# Nanobody variants against a Flavobacteriaceae thiamine-binding domain protein

The target is the thiamine-binding protein domain-containing protein from Flavobacteriaceae bacterium.

Target sequence: MKTSIEITLMPLNDDYKSIIKKFIISLRESNFQILENPLSTQIFGELEPTMLMLIEKINNIFSACDGIMVNLKIVKGNRFHYKPDF

Starting nanobody (VHH), numbered sequentially along the chain: QVQLQESGGGLEQAGDSLRLSCAASGLTFSKYIMGWFRQAPGKEREFVAYIFPGGRVTYYTNSVKGRFTISRDNAKNTVYLQMNSLKPEDTAVYYCARGPDYPDLFDLSKIDYWGQGTQVTVSS

Predicted starting complex, target first:
């Protein structure tokens, strides 16, 4: 099942900047299609492989940070190429 | 050159336990998803289990959940499959594999490196 997932990290401590940067870089290396923007990162792929990869990456950041929130928006369908036609 | 060598197969009774090992060489083992697959006589090769590079995330086919445990030792470049509560339907040749990239996790055509296989036979 194709999905589009938006992920945002909300650190509760400014000291986590380098750990968040490593997390974003690791998403780039996952070989999924991704879009990065100033507010969030979007990932496109099959639901199960994408969520398993995200569980791995989230485990890594939760092990390194005491206070961080992960926000996920999960949308059915692959919206990578979506452009408005109006 | 990537090489994968399974060991530990044998003949068991239903309800017994068996542990398979797979020694890997020629790769940076700790970077890769590793998996176990099996092929029963007259059937296609099927997925059994994956273990992710950190060793914390695992994924199993439904028929083995709660009975089989995949694990890895990155220092020894070895992946294991602990098979408990064996059933006759577990009879197969078991293959170790280097898993594909994340997006292709469930596409067996994307697996490039397989072991030679080890036979597991479970009698009733």
């Amino acid at each position: 099942m194709k999905t589009s997932i938006e992920i945002t990290l909300m650190p509760l401590n400014d000291d986590y900047k380098s750990i968040i940067k490593k997390f974003i870089i690791s998403l780039r290396e996952s070989n999924f299609q991704i879009l990065e923007n100033p507010l969030s990162t979007q990932i496109f792929g099959e639901l199960e492989p994408t969520m398993l990869m995200l569980i791995e990456k989230i485990n890594n950041i939760f092990s390194a940070c005491d206070g961080i929130m992960v926000n996920l928006k999960i949308v059915k369908g692959n919206r990578f190429h979506y452009k408005p036609d109006f | 050159q990537v090489q994968l060598q399974e060991s530990g197969g044998g003949l068991e009774q239903a309800g017994d336990s068996l542990r398979l090992s797979c020694a890997a060489s020629g790769l940076t083992f700790s970077k890769y998803i590793m998996g176990w697959f099996r092929q029963a006589p007259g059937k296609e090769r099927e997925f059994v289990a994956y273990i992710f590079p950190g060793g914390r995330v695992t994924y199993y086919t439904n028929s083995v959940k709660g009975r089989f445990t995949i694990s890895r030792d990155n220092a020894k470049n070895t992946v294991y499959l602990q098979m408990n509560s064996l059933k006759p339907e577990d009879t197969a040749v078991y293959y170790c594999a280097r898993g594909p990239d994340y997006p292709d996790l469930f596409d067996l055509s994307k697996i490039d490196y397989w072991g030679q296989g080890t036979q597991v036979t479970v009698s009733s």

All structures and outcomes here are computed predictions, and no binding was measured.

## 1. G99A

The prediction for G99A is impaired binding relative to the starting design, which remains the template. Neither glycine nor alanine at this CDR3 position keeps a steady contact with the target, but binder Y102 loses its packing against target S30. The added methyl group may shift the loop, since glycine allows backbone conformations that alanine disfavors.

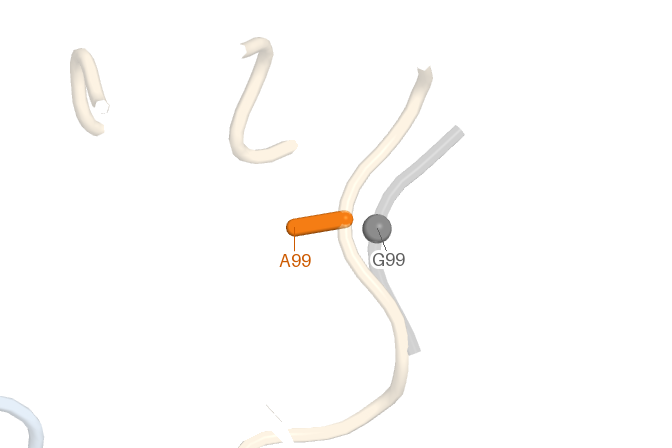
Close-up of G99A, with the old side chain in gray and the new one in orange; target residues, blue in close-ups, are too distant to be drawn here. These views use one predicted model apiece and draw its polar contacts as dashes; a bond that most other predictions lack is treated as absent in the text.

## 2. L105F

With L105F, the complex is predicted to weaken greatly. In the template, L105 of CDR3 rests against P49 in a target helix, whereas the variant cannot be placed on the target with confidence. Phenylalanine is also hydrophobic, so its larger, rigid ring may be the problem. The template keeps L105.

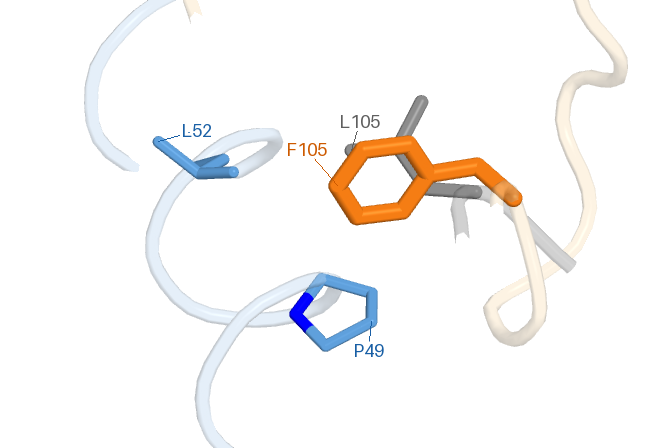
L105F beside target P49 and L52.

## 3. P103V

The P103V variant is expected to bind the target less well than the template and is dropped. Binder P103, in CDR3, lies against target loop residues N31 and F32, and with valine no reliable binding mode emerges. Valine offers a similar amount of nonpolar surface, which suggests that proline's ring shape or its restraint on the backbone matters.

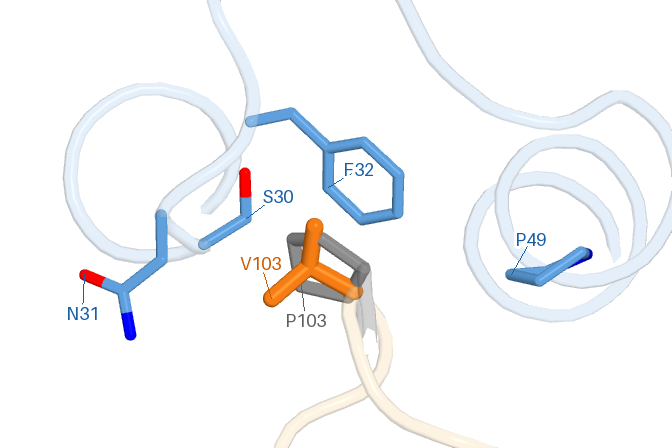
P103V with target S30, N31, F32 and P49.

## 4. V57A

Modelling V57A gives weaker binding, so the template is unchanged. Binder V57, in CDR2, packs against I55 and E56 on the target helix. Alanine may be too short to cover that patch, although the variant's placement is too uncertain to show which contacts survive.

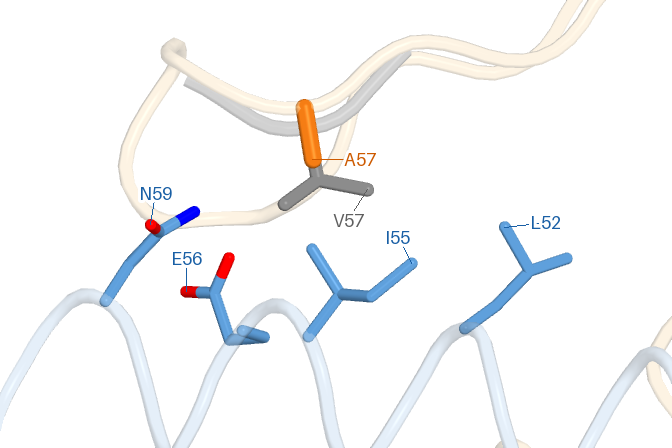
V57A facing target L52, I55, E56 and N59.

## 5. P103T

Owing to P103T, the modelled complex weakens sharply, and the mutation is not kept. The template's proline packing against target N31 and F32 gives way to an uncertain arrangement of the chains. Like valine, threonine removes the ring that probably helps shape CDR3. It also brings a hydroxyl, but the contacts do not explain why it fares worse than valine.

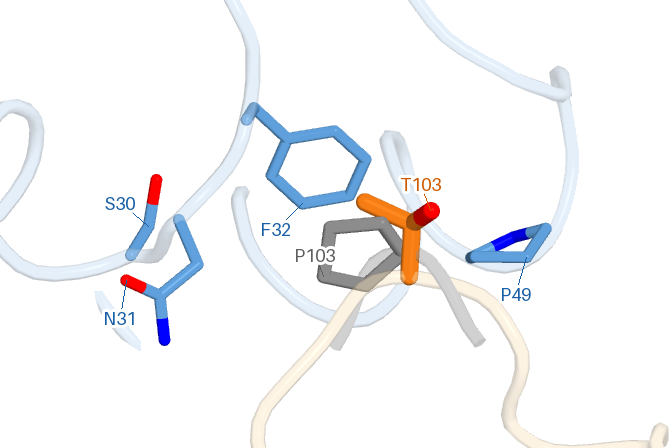
P103T laid onto the template's pose, with target S30, N31, F32 and P49.

## 6. Y102R

For Y102R, the upshot is much poorer predicted binding. Binder Y102, in CDR3, spans target S30, F32 and M53, while the arginine variant has no dependable bound position. An aromatic ring suits phenylalanine and methionine neighbors, and a flexible, charged side chain is probably a poor substitute. The template retains Y102.

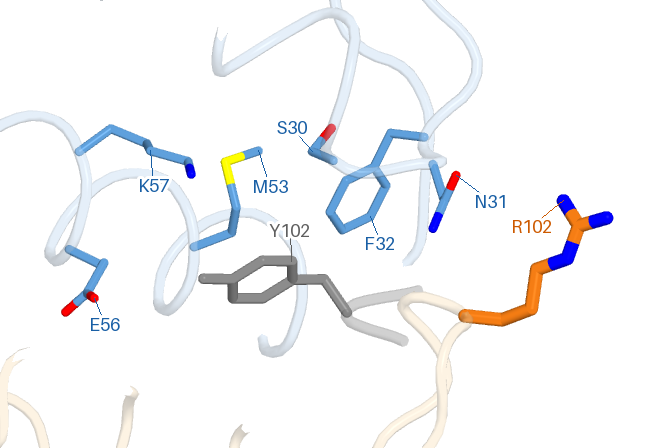
Y102R superimposed on the template's pose, near target residues including S30, F32 and M53.

## 7. Y102M

The computed result for Y102M is impaired binding, and the variant is set aside. No trustworthy interface replaces the one in which tyrosine meets target S30, F32 and M53. The loss is smaller than with arginine, which suggests that hydrophobic character helps here but cannot fully replace the broad, flat ring.

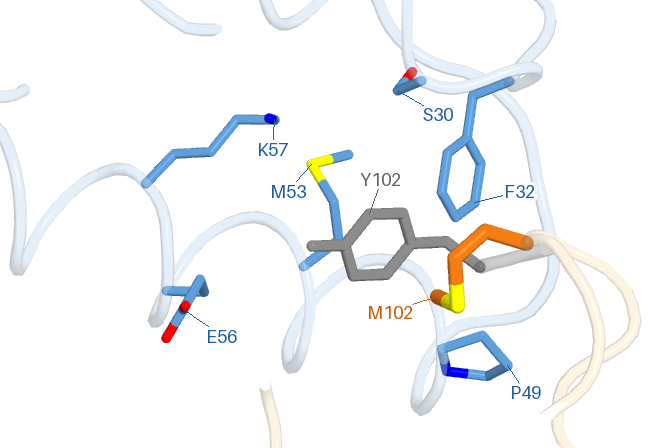
Y102M among target S30, F32, P49, M53, E56 and K57.

## 8. L105D

L105D is predicted to weaken the complex severely, so leucine stays. The variant has no well-defined placement to compare with the packing of binder L105 on target P49. Aspartate is costly to strip of water and offers proline little nonpolar surface. Together with L105F, this suggests that the site selects for both shape and hydrophobicity.

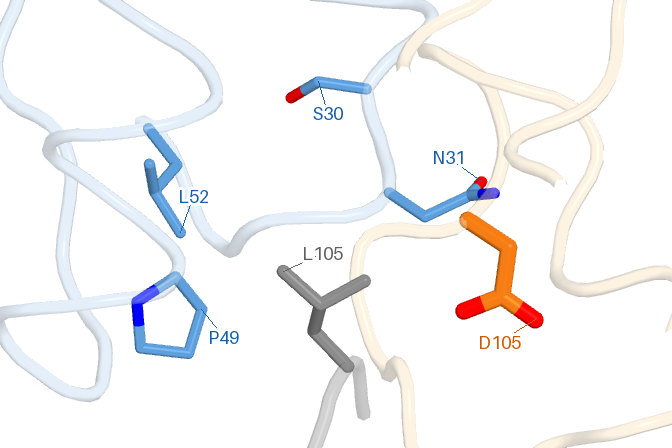
L105D overlaid on the template's pose, with target S30, N31, P49 and L52.

## 9. P103S

The P103S variant comes out as a weaker binder in the prediction and is not carried forward. The position of the nanobody becomes uncertain once proline no longer sits against target N31 and F32. Small, branched, polar and nonpolar replacements have now all lost ground, which points to a role for the proline ring itself.

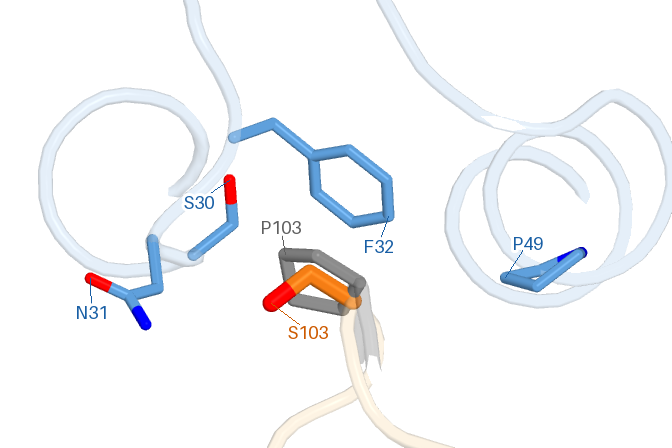
P103S near target S30, N31, F32 and P49.

## 10. R56Y

The prediction for R56Y is improved binding, and this variant becomes the template. Binder R56, in CDR2, forms a hydrogen bond with target N60. Tyrosine instead lies along target E56, N59 and N60, hydrogen-bonds to S63 and makes a backbone hydrogen bond with E56.

Binder G55 and V57 also gain backbone hydrogen bonds to target E56, while binder F106 loses contact with target L52. The ring probably provides a flat surface against the helix and settles CDR2 around the glutamate, outweighing the lost contacts.

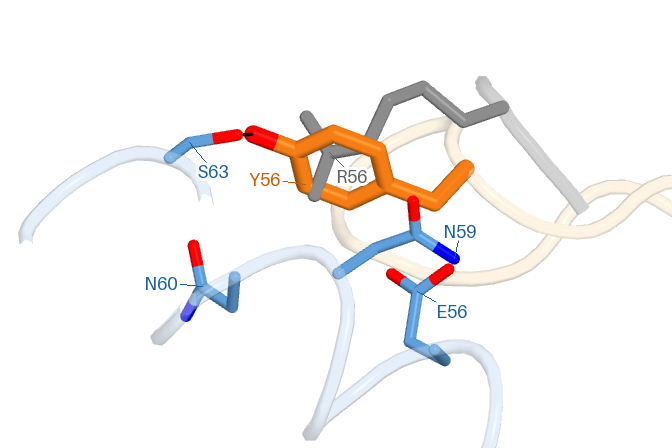
R56Y alongside target E56, N59, N60 and S63.

## 11. V57M

With V57M added to the R56Y template, the computed complex becomes far weaker, and valine is retained. Methionine touches the same target residues as valine (L52, I55 and E56), but the backbone hydrogen bonds from binder positions 54, 55 and 57 to target E56 disappear. Target L52 also loses binder F52 as a partner, though it gains binder L105 and F106.

The longer side chain may push CDR2 out of position, at a cost the new packing does not repay. Taken with V57A, this suggests a site sized for valine.

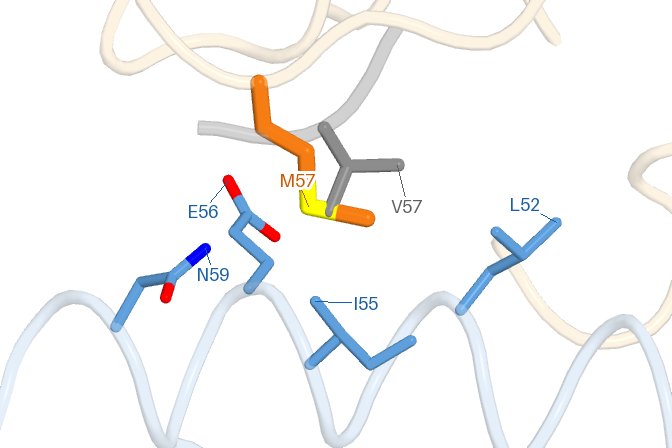
V57M against target L52, I55, E56 and N59.

## 12. F52S

As for F52S, the variant is expected to bind far worse than the template and is discarded. Binder F52, in CDR2, covers target L52 and E56. Serine still touches E56 and adds a hydrogen bond to it, but no longer reaches L52, which picks up binder Y102 instead.

Binder G55 and V57 lose their backbone hydrogen bonds to target E56, and binder D101 stops packing against target N31. The new polar contact apparently cannot replace a ring that covers the leucine and may also brace CDR2.

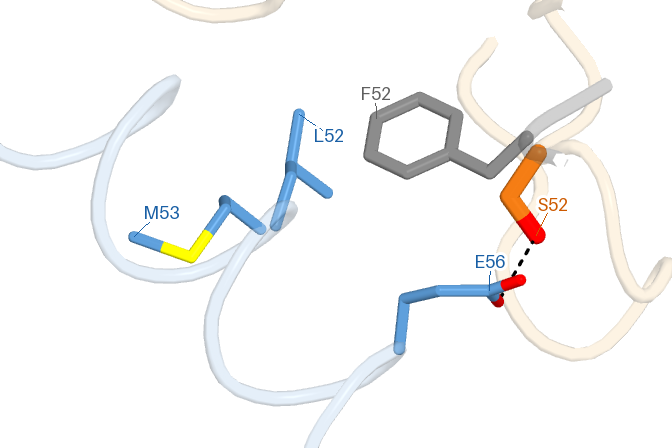
F52S with target L52, M53 and E56.

## 13. F52K

Modelling F52K gives severely impaired binding, leaving the template as it is. Where phenylalanine lies against target L52 and E56, lysine yields no credible bound arrangement. Lysine could in principle pair with the glutamate, but this result and F52S both suggest that nonpolar bulk matters more here than a polar partner for E56.

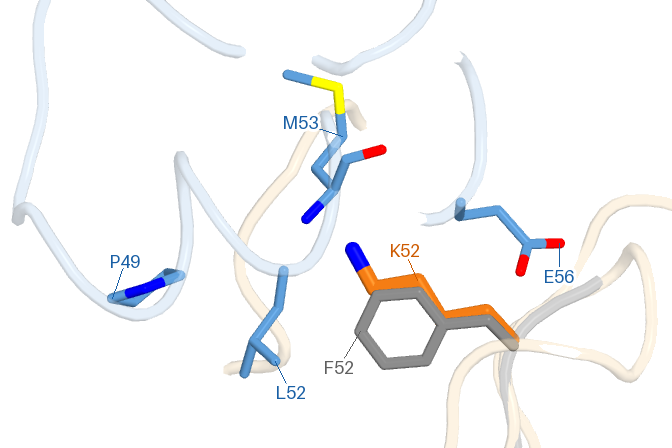
F52K laid onto the template's pose, with target P49, L52, M53 and E56.

## 14. G54L

Owing to G54L, the complex is predicted to strengthen, and the template becomes G54L/R56Y. Glycine at this CDR2 position contributes only a backbone hydrogen bond to target E56. Leucine preserves that bond and adds packing against target N60, with no contacts lost elsewhere. The gain probably comes from covering more of the helix without disturbing the loop.

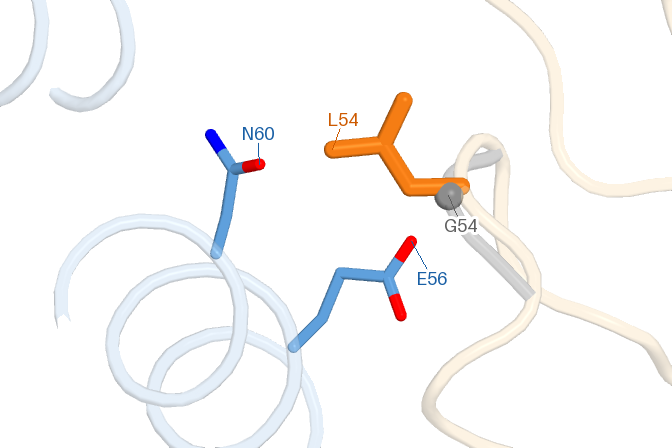
G54L next to target E56 and N60.

## 15. L54R

The L54R variant is expected to bind less well than the G54L/R56Y template, so leucine is kept. Arginine retains both the backbone hydrogen bond to target E56 and the packing against target N60, and adds a hydrogen bond to N60. The contacts alone therefore do not explain the loss. Desolvating and ordering a long, charged side chain may cost more than the extra bond returns.

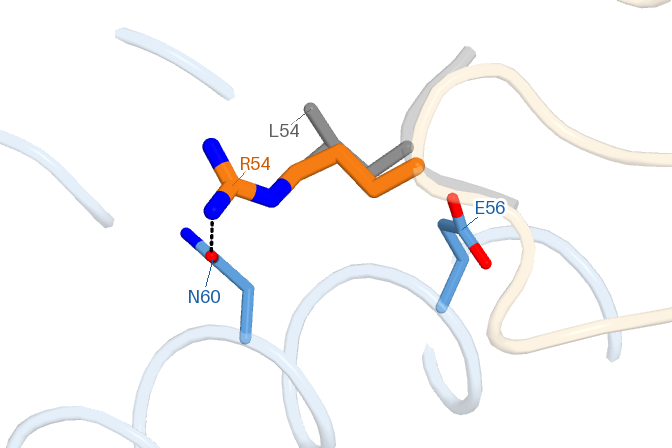
L54R with target E56 and N60.

## 16. Y102R

The computed result for Y102R, now made on the G54L/R56Y template, is greatly impaired binding, and the mutation is dropped. Without tyrosine against target S30, F32 and M53, the nanobody again cannot be placed reliably. The added CDR2 contacts do not appear to make this CDR3 ring dispensable.

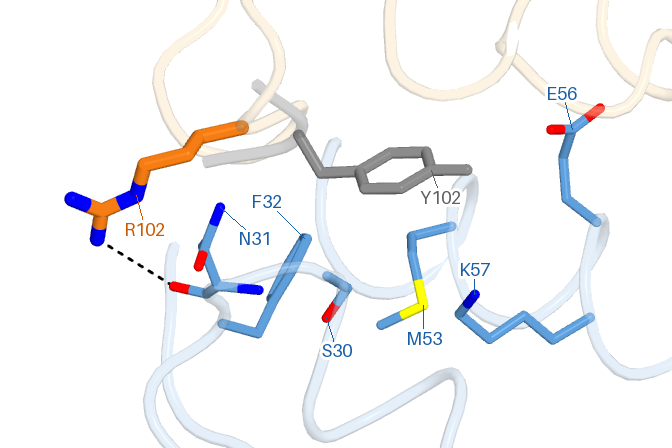
Y102R with target S30, N31, F32, M53, E56 and K57.

## Final design

The best design overall is G54L/R56Y: QVQLQESGGGLEQAGDSLRLSCAASGLTFSKYIMGWFRQAPGKEREFVAYIFPLGYVTYYTNSVKGRFTISRDNAKNTVYLQMNSLKPEDTAVYYCARGPDYPDLFDLSKIDYWGQGTQVTVSS

It is predicted to bind far better than the starting nanobody, with moderate confidence in the modelled interface.

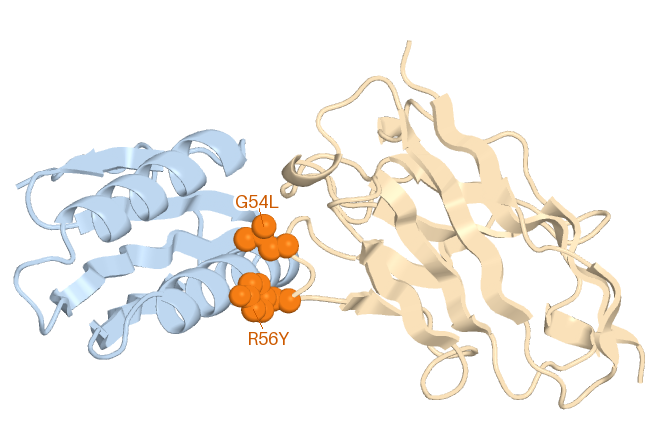
The whole G54L/R56Y complex, with the target in pale blue, the binder in pale orange and the mutated side chains as orange spheres.

## What the target wants from a binder

The predictions favor a CDR2 that lies along the target helix from L52 to S63, with binder positions 54 to 57 making backbone hydrogen bonds to target E56. Among the binder side chains tried, they prefer aromatic phenylalanine at 52, nonpolar leucine at 54, tyrosine at 56 for packing and hydrogen bonding, and compact valine at 57.

In CDR3, they favor aromatic Y102 against target S30, F32 and M53, rigid P103 against target N31 and F32, and aliphatic L105 against target P49. Binder Y59 also contacts target L52, binder D101 meets target N31, and binder F106 meets target E48 and P49, but alternatives at these positions are untested.

The predictions argue against placing charge at binder positions 52, 54, 102 or 105, shrinking F52, resizing V57, enlarging L105, or replacing G99 or P103. An extra side-chain hydrogen bond is not enough on its own. The favored mutations add packing along the helix while preserving the backbone hydrogen bonds to target E56.